The starting design is an antibody Fv directed at an HTH lacI-type domain-containing protein.

Target sequence: MSWFRLGKKRSSFGRLLDEEGVTQEEVAKASNVGHTTISKLCNDDTYTVKYSTGEKIKKGLKKLGYDKNVDKYLGM

Starting design: VH: QVQLVQSGAEVKKPGASVKVSCKASGYTFTFYKIHWVRQAPGQGLEWVGWIILFGGTTFYAQKFRGRVTMTRDTSISTAYMELSRLRSDDTAVYYCARLPSLLFSLDDDNAPWGRGTLVTVSS VL: QAVLTQPPSVSGAPGQRVTISCTGSSSNTGGLKDVHWYQQLPGTAPKLLIYENNKAHSGVPDRFSGSKSGTSASLAITGLQAEDEADYYCQSSVGSKGAIVFGGGTQLTVL

Structure prediction before any mutation:
Amino acid sequence: MSWFRLGKKRSSFGRLLDEEGVTQEEVAKASNVGHTTISKLCNDDTYTVKYSTGEKIKKGLKKLGYDKNVDKYLGM
Amino acid sequence: QVQLVQSGAEVKKPGASVKVSCKASGYTFTFYKIHWVRQAPGQGLEWVGWIILFGGTTFYAQKFRGRVTMTRDTSISTAYMELSRLRSDDTAVYYCARLPSLLFSLDDDNAPWGRGTLVTVSS
Amino acid sequence: QAVLTQPPSVSGAPGQRVTISCTGSSSNTGGLKDVHWYQQLPGTAPKLLIYENNKAHSGVPDRFSGSKSGTSASLAITGLQAEDEADYYCQSSVGSKGAIVFGGGTQLTVL
């Protein structure tokens, strides 16, 4: 049996933020979405959000200056 | 119509600090990732770092860590770069700019550069 | 560390085609990320020419084009004109955190 995992797997959304240097905290604040929800989205490729939450996240990204379509990263 | 208007030229002594400003104007007030890029006389472009204006998160090129601080004042749409413990080889034009990225769509004015701020460091 | 290597200079006669290469370090596991190209006329700030490898920025003449393959990118200028005499820089991102790298620059001389 494996008694540890050394790394945390990033979702495609998590990798996108990492590539741009955007923190999960910044996204949570800008989108007015809970930190736990953002963390799940960044660390689980199978996690999806409700349409209304996805719209909040897209709006938050625009406040940070990120205006490309990100629907595929949000499961929309 | 986004413009980046930078502060004027500065002359400094070695060991001093300089603070350059970069005001966004002529646009819908939004937050940007602003990059700072410098160019020594007769030399190429050198990336200094970036700041995300919304929350103030920064990231600096390794060469400048410990000497550079990037800040912003969102009430006046202005970013700042401060460089301390100046040396003669810090003499350069310092630009603020929006640069292309994975998340940015470019349209007519999405990639503005300031006109630059000459900082001269001499004894 | 990713490094973008450009020839220090290129030259061409009016009407000719020139290319400027931009080669990234092969040490990057993901290859060369998107490449952007800038023109810098003497005494002015750089101006974006080509973004995302091959897209022309607004107002850029059709004679400027870009391409990317593997770890190398290229800017092509056809129908070379005297006003094309300038310095040209490629730019990409490296690693993570939105870190940026510029090529060393290429001085284009129109003969």
């Amino acid at each position: 049996m494996s008694w540890f995992r050394l790394g945390k797997k990033r979702s495609s959304f998590g990798r996108l933020l990492d590539e741009e240097g955007v923190t999960q905290e910044e996204v949570a604040k800008a989108s007015n979405v809970g930190h736990t929800t953002i963390s799940k989205l960044c660390n689980d490729d199978t996690y999806t959000v409700k349409y209304s939450t996805g719209e909040k996240i897209k709006k938050g990204l625009k406040k940070l200056g990120y205006d490309k379509n990100v629907d595929k990263y949000l499961g929309m | 119509q986004v413009q980046l208007v930078q502060s004027g030229a500065e002359v400094k002594k070695p060991g001093a600090s300089v603070k350059v400003s970069c005001k966004a104007s002529g646009y819908t007030f939004t937050f940007y990732k602003i990059h700072w890029v410098r160019q020594a006389p007769g030399q190429g472009l050198e990336w200094v770092g970036w700041i995300i204006l919304f929350g103030g998160t920064t990231f600096y090129a390794q060469k400048f860590r410990g000497r550079v601080t990037m800040t912003r004042d969102t009430s006046i749409s202005t970013a700042y770069m401060e460089l301390s413990r100046l040396r003669s080889d810090d003499t350069a034009v310092y630009y603020c700019a929006r640069l292309p990225s994975l998340l940015f769509s470019l349209d007519d004015d999405n990639a503005p550069w300031g006109r630059g701020t000459l900082v001269t460091v001499s004894s | 560390q990713a490094v973008l290597t450009q020839p220090p200079s290129v030259s061409g006669a009016p009407g000719q085609r020139v290319t400027i290469s931009c080669t990234g370090s092969s040490s990057n596991t993901g290859g060369l990320k998107d490449v952007h190209w800038y023109q810098q006329l003497p005494g002015t700030a750089p101006k974006l020419l080509i973004y995302e490898n091959n897209k022309a920025h607004s107002g850029v003449p059709d004679r400027f084009s870009g391409s990317k393959s593997g770890t190398s990118a290229s800017l092509a200028i056809t129908g070379l004109q005297a006003e094309d005499e300038a310095d040209y820089y490629c730019q990409s991102s490296v690693g993570s955190k939105g870190a940026i790298v510029f090529g060393g620059g290429t001085q284009l001389t129109v003969l």

Binder residues are marked HC (heavy chain) or LC (light chain), unmarked residues are the target's, and numbering is sequential along each chain. Every structure and binding effect here is computed rather than measured.

The binder sits across two stretches of the target, Leu16 to Ala30 and Lys63 to Lys68. HC Lys33 forms a salt bridge with Glu20, which also hydrogen-bonds to CDR-H3. HC Leu103 rests against Leu16, Glu20 and Tyr66, and HC Phe54 against Lys29, Ala30 and Leu64. CDR-L3 pairs with the backbone of Asp18 and Glu19.

Each candidate is made from the best design so far, called the reference, which is initially this one.

## Candidate 1

Imagine the reference with LC Ser96→Arg, LC Lys97→Asn and LC Gly98→Phe. How would its affinity compare?

Result: Predicted affinity is far lower, and the reference stays. Originally, LC Ser96 grazes Asp18 and Glu19, while LC Lys97 and LC Gly98 hydrogen-bond to their backbones. The candidate cannot be placed reliably. Disrupted backbone pairing is plausible, but no single mutation can be blamed from this comparison.

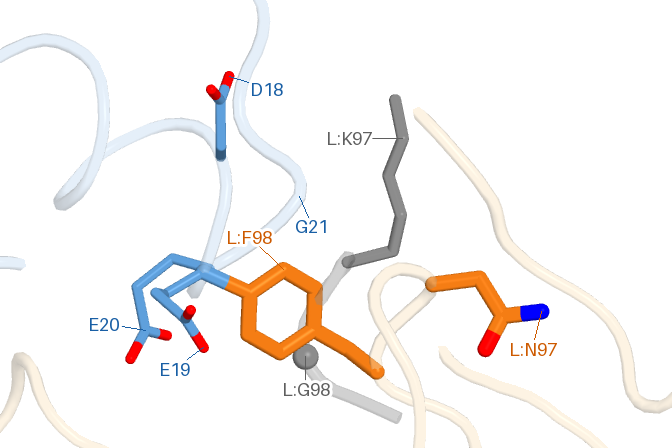
LC Gly98→Phe and LC Lys97→Asn near Asp18 to Gly21, with old side chains gray, new ones orange and target residues blue. Each close-up shows one of several predicted models, with close polar atoms joined by dashes; a bond that most other predictions lack is treated as absent in the text.

## Candidate 2

If HC Leu102→Arg, LC Lys97→Arg and LC Gly98→Arg were made, would binding suffer?

Result: Yes, binding is predicted to suffer, so none is kept. HC Leu102 normally lies against Glu19 and Glu20, and both LC residues bond to the target's backbone. With no dependable pose, the new contacts are unknown. Adding positive charge near this acidic patch is apparently not enough.

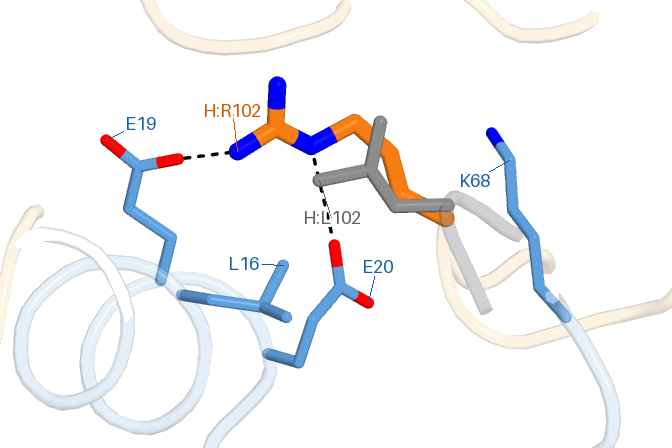
HC Leu102→Arg with Leu16, Glu19, Glu20 and Lys68.

## Candidate 3

Is LC Gly98→Phe alone predicted to improve on the reference?

Result: No, it is a large predicted step backward and is dropped. The glycine bonds backbone to backbone with Glu19, whereas the variant has no trustworthy pose. Such a close approach probably leaves no room for a ring, or needs a backbone shape that glycine adopts easily.

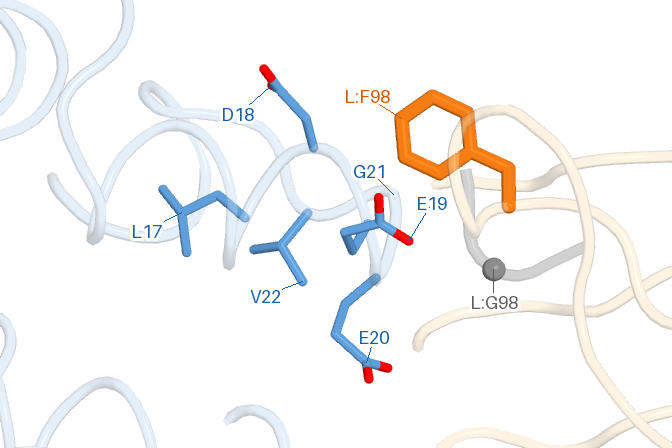
LC Gly98→Phe laid onto the reference pose, beside Leu17 to Val22.

## Candidate 4

Suppose the binder carries HC Thr57→Lys, HC Ser105→Lys and LC Lys97→Gln. How does its affinity compare?

Result: Computed affinity is lower, and the reference stands. Before mutation, HC Thr57 hydrogen-bonds to Glu26, HC Ser105 contacts Asp67 and Lys68, and LC Lys97 pairs with Asp18. The candidate's placement is uncertain, so contacts cannot show which mutation is costly.

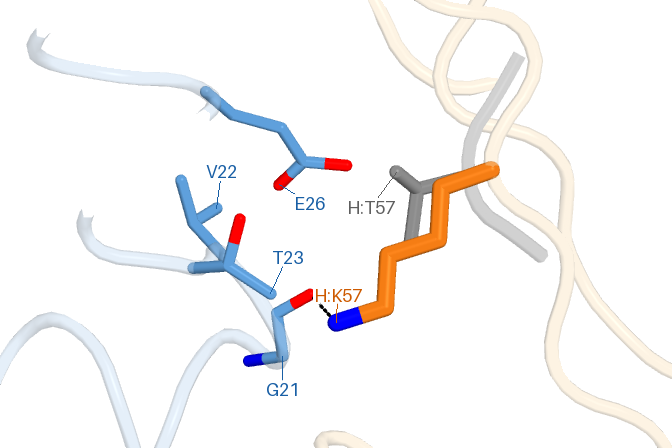
HC Thr57→Lys with Gly21, Val22, Thr23 and Glu26.

## Candidate 5

Would binding suffer with HC Asn110→Pro?

Result: No, it is predicted to hold steady, and the reference is unchanged. Neither residue at this CDR-H3 position keeps contact with the target. Elsewhere, CDR-H1 gains packing against Lys62 and Gly65, while CDR-H3 loses backbone hydrogen bonds to Asp67 and Lys68. These shifts may offset each other.

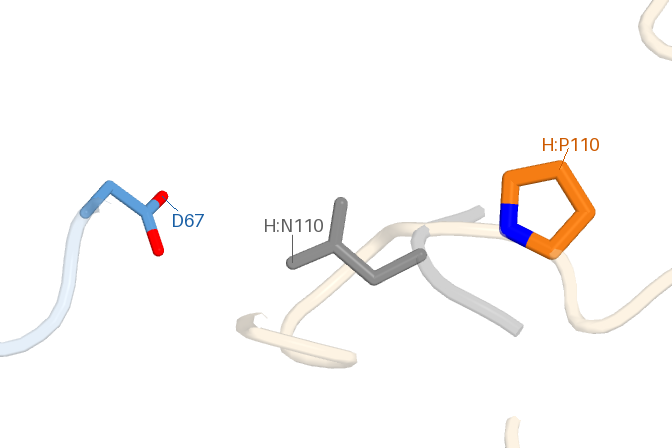
HC Asn110→Pro with Asp67.

## Candidate 6

Is the combination of HC Lys33→Asn, HC Ile52→Leu and HC Leu103→Tyr an improvement?

Result: No, predicted binding falls sharply, and all are discarded. The mutations remove the charge that pairs with Glu20, reshape a light contact near Val22, and enlarge the side chain nestled against Leu16 and Tyr66. No reliable pose emerges, and their effects cannot be separated here.

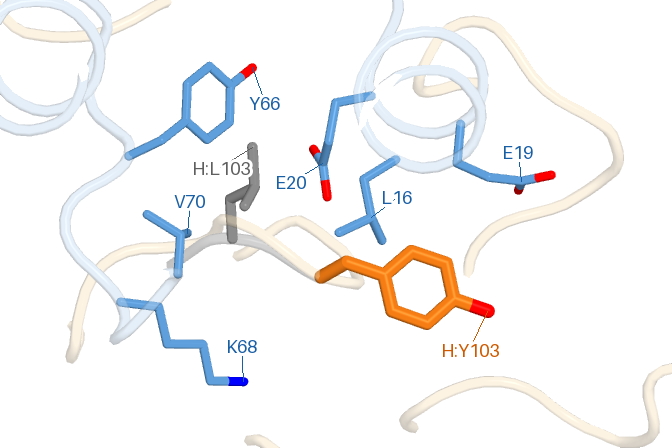
HC Leu103→Tyr with Leu16, Glu20, Tyr66 and Lys68.

## Candidate 7

Imagine a binder differing from the reference only by HC Lys33→Asn. How would its affinity compare?

Result: Modelled affinity is much lower, so lysine stays. This CDR-H1 lysine engages both the carboxylate and backbone of Glu20 and leans on Tyr66. The variant cannot be positioned with confidence, but asparagine is neutral and probably too short to do the same job.

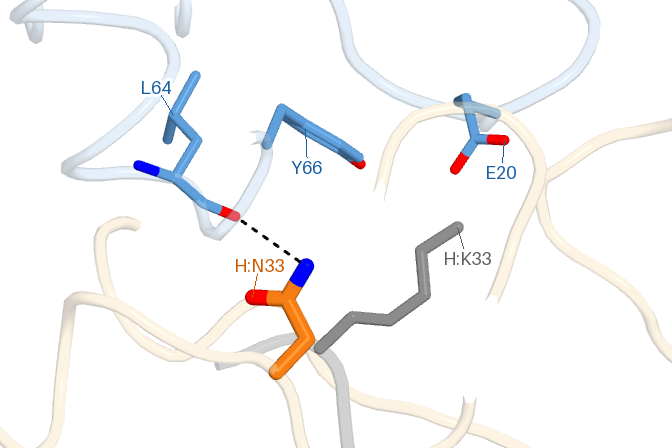
HC Lys33→Asn with Glu20, Leu64 and Tyr66.

## Candidate 8

If HC Lys33→Arg were made, would binding suffer?

Result: No, predicted binding actually improves, making this the new reference. Arginine keeps both interactions with Glu20 and hydrogen-bonds to Tyr66, where lysine only packed. Its broad guanidinium group probably helps by offering more hydrogen-bond donors with the same charge. Elsewhere, HC Tyr32 settles against Gly65, and HC Ser101 loses its bond to Lys68.

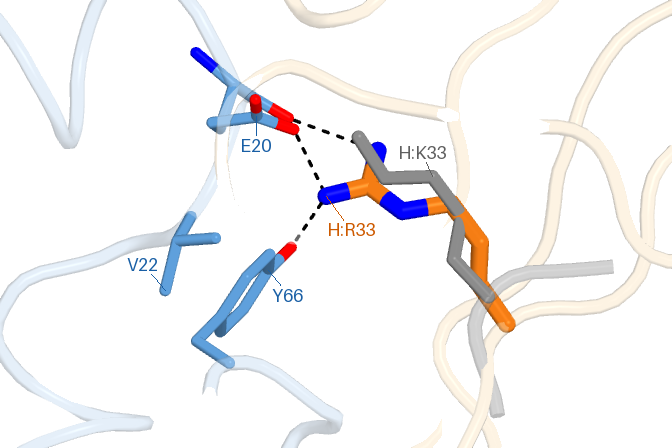
HC Lys33→Arg with Glu20, Val22 and Tyr66.

## Candidate 9

Is HC Thr30→Ile expected to improve on the reference?

Result: No, it is a predicted step backward, and threonine stays. Either residue only brushes Lys63, but HC Tyr32 loses its packing with Gly65, and HC Phe54 with Lys29. The more hydrophobic side chain finds no new partner and may shift CDR-H1.

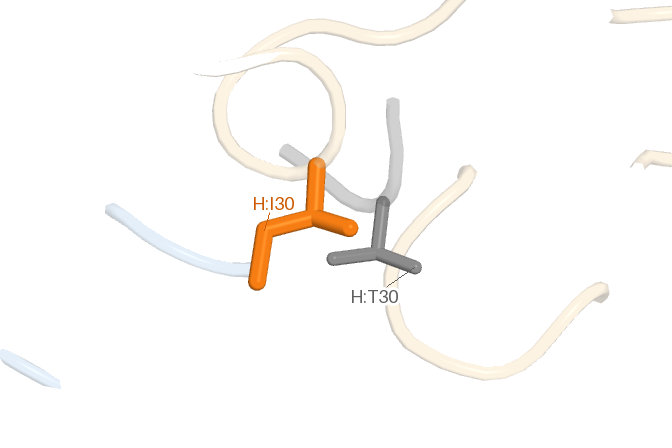
HC Thr30→Ile, with no target residue close enough to draw.

## Candidate 10

Picture the reference with HC Phe29→Asp, HC Tyr32→Pro and LC Lys97→Arg. How would its affinity compare?

Result: Predicted affinity is higher, and all three enter the reference. Their own contacts explain little. HC Asp29 skims Lys63, where phenylalanine had no lasting contact, and HC Pro32 touches Gly65 more lightly than tyrosine did. LC Arg97 keeps a backbone bond to Asp18 but loses the reference's bond to Glu19.

Nearby, the backbone of HC Phe31 switches partner from Gly65 to Lys63, HC Arg98 gains a hydrogen bond to the Gly65 backbone, and HC Ser105 bonds to Asp67. A reshaped CDR-H1 may be responsible, though no mutation can take individual credit.

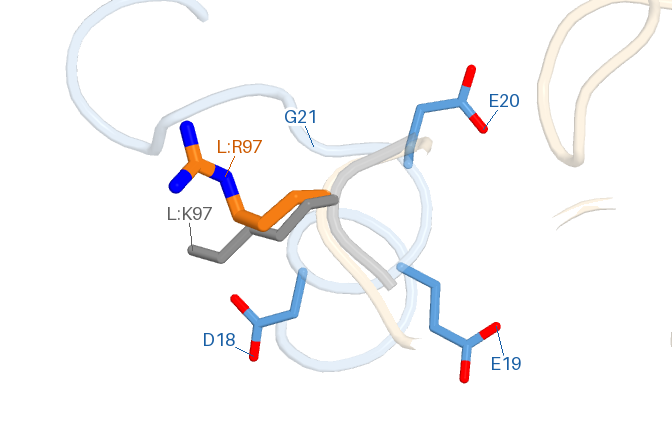
LC Lys97→Arg with Asp18 to Gly21.

## Candidate 11

Would HC Gly55→Tyr make binding suffer?

Result: Yes, predicted binding suffers greatly, and glycine is retained. In CDR-H2, tyrosine presses against Glu26, which glycine hardly reaches. However, the salt bridges from HC Arg33 to Glu20 and LC Lys33 to Glu19 disappear, suggesting that the added bulk nudges the binder out of position.

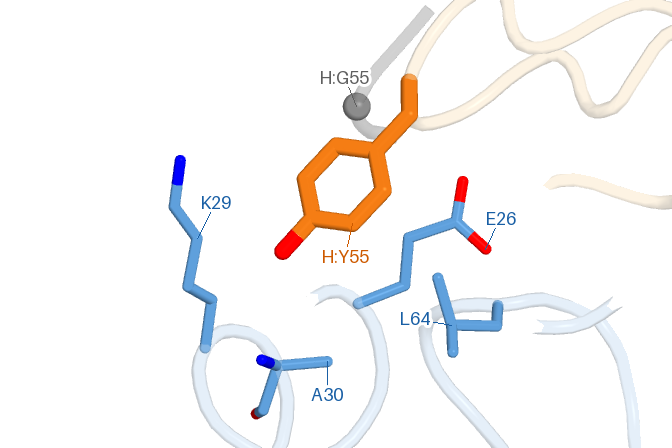
HC Gly55→Tyr with Glu26, Lys29, Ala30 and Leu64.

## Candidate 12

Does HC Leu103→Asp improve on the reference?

Result: No, it is a major predicted setback and is not kept. Leucine fits against Leu16, Glu20 and Tyr66 while its backbone bonds to Glu20, Asp67 and Lys68. The variant yields no dependable pose. Aspartate likely sacrifices hydrophobic packing while placing a negative charge beside Glu20.

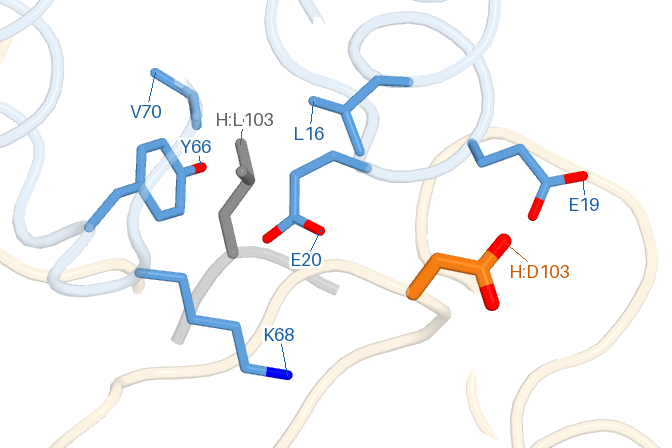
HC Leu103→Asp laid onto the reference pose, with Leu16, Glu20, Tyr66 and Lys68.

## Candidate 13

Suppose the only mutation is HC Arg33→Leu. How does affinity compare?

Result: Computed affinity is far lower, so arginine remains. Leucine makes only glancing contact with Glu20, Leu64 and Tyr66, without arginine's salt bridge or hydrogen bonds. Together with the asparagine and lysine versions, this suggests that the position needs a long, positively charged side chain.

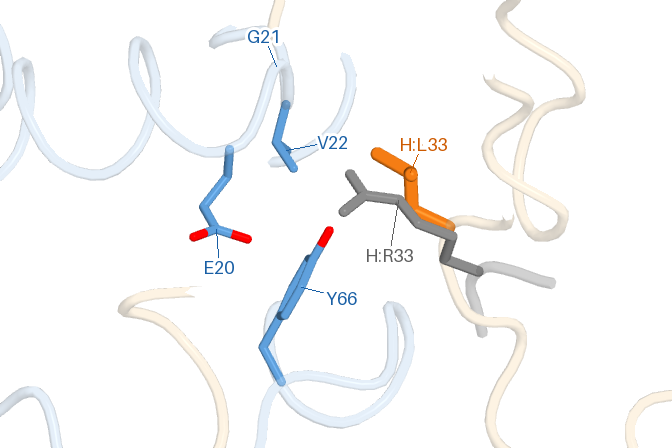
HC Arg33→Leu with Glu20, Gly21, Val22 and Tyr66.

## Candidate 14

If HC Asp107→Lys were made, would binding suffer?

Result: No, binding is predicted to improve, and this becomes the reference. The CDR-H3 aspartate sits close to the like charge of Asp67. After mutation, the backbones of HC Lys107 and HC Leu106 hydrogen-bond to Asp67. The lysine forms no salt bridge, so relief of repulsion is the likelier explanation.

Meanwhile, HC Arg33 trades its Tyr66 bond for one to the Gly21 backbone, and Lys68 loses its contacts with HC Ser105 and LC Glu52.

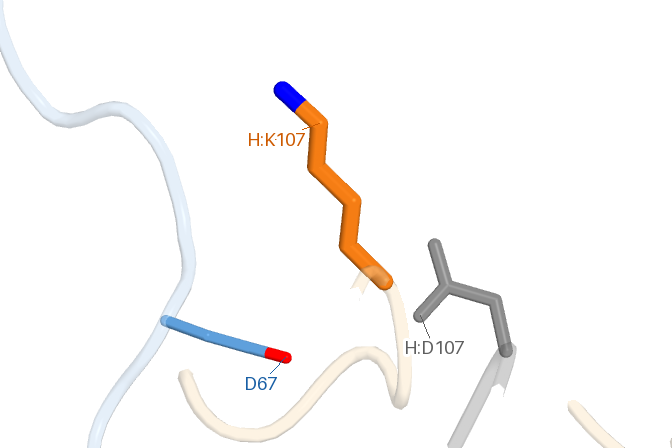
HC Asp107→Lys beside Asp67, with the old binder laid onto the new pose.

## Candidate 15

Is the HC Phe54→Thr variant an improvement?

Result: No, predicted binding is much weaker, and phenylalanine stays. Its ring spans Lys29, Ala30, Lys63 and Leu64, while threonine holds no stable contact and is presumably too small to cover this patch. HC Phe31 also loses its hold on Lys63, and gains elsewhere, including the restored salt bridge from LC Glu52 to Lys68, do not appear to compensate.

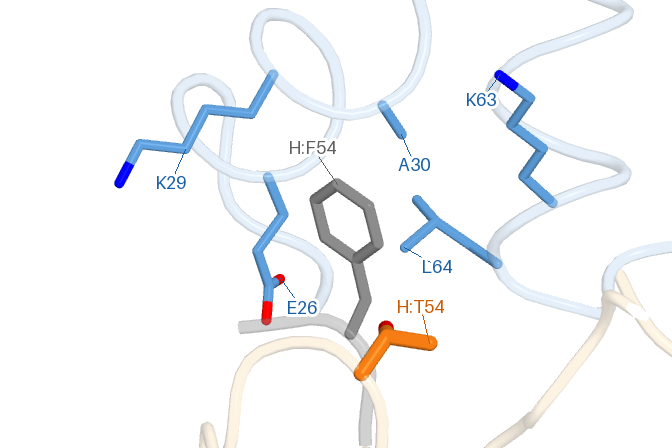
HC Phe54→Thr with Lys29, Ala30, Lys63 and Leu64.

## Candidate 16

Imagine the reference with HC Arg98→Tyr. How would its affinity compare?

Result: Predicted affinity is far lower, and the reference stands. From the base of CDR-H3, arginine hydrogen-bonds to the Gly65 backbone, whereas tyrosine finds no lasting partner. Some contacts form elsewhere, but HC Arg33 loses its Glu20 salt bridge and HC Leu106 its Asp67 bond. HC Arg98 may therefore also help position the loops.

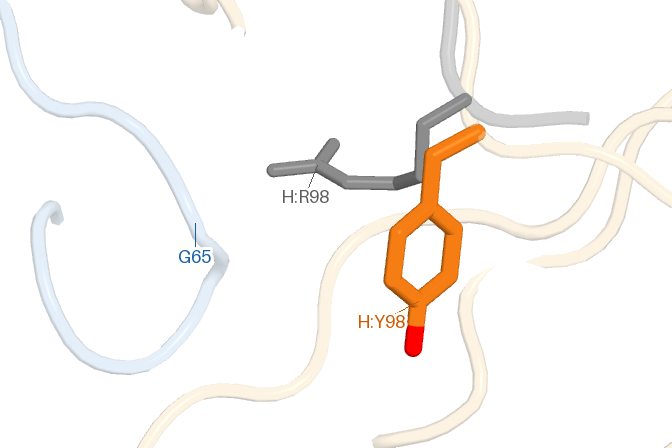
HC Arg98→Tyr with Gly65.

## What the target wants

The best design is candidate 14, which carries HC Phe29→Asp, HC Tyr32→Pro, HC Lys33→Arg, HC Asp107→Lys and LC Lys97→Arg. It is predicted to bind far better than the starting design, and its interface is modelled with confidence.

Final design: VH: QVQLVQSGAEVKKPGASVKVSCKASGYTDTFPRIHWVRQAPGQGLEWVGWIILFGGTTFYAQKFRGRVTMTRDTSISTAYMELSRLRSDDTAVYYCARLPSLLFSLKDDNAPWGRGTLVTVSS VL: QAVLTQPPSVSGAPGQRVTISCTGSSSNTGGLKDVHWYQQLPGTAPKLLIYENNKAHSGVPDRFSGSKSGTSASLAITGLQAEDEADYYCQSSVGSRGAIVFGGGTQLTVL

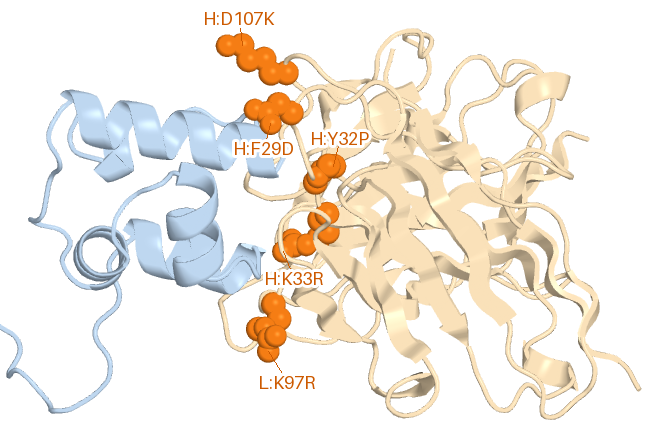
The whole final complex, with the target pale blue, the binder pale orange and side chains that differ from the start as orange spheres.

The predictions favor a long, positive side chain at HC position 33 to meet Glu20, with arginine ahead of lysine. They favor hydrophobic packing from HC Leu103 against Leu16 and Tyr66, and from the large ring of HC Phe54 around Ala30 and Leu64. They also favor HC Arg98 reaching the Gly65 backbone, and lysine over aspartate at HC position 107, where the CDR-H3 backbone gathers around Asp67. HC Asp29, HC Pro32 and LC Arg97 are supported only as a set.

On the same computed evidence, a binder should avoid acidic side chains facing Glu20 or Asp67, neutral replacements for HC Arg33, a small side chain in place of HC Phe54, and bulky rings in place of HC Gly55 or LC Gly98.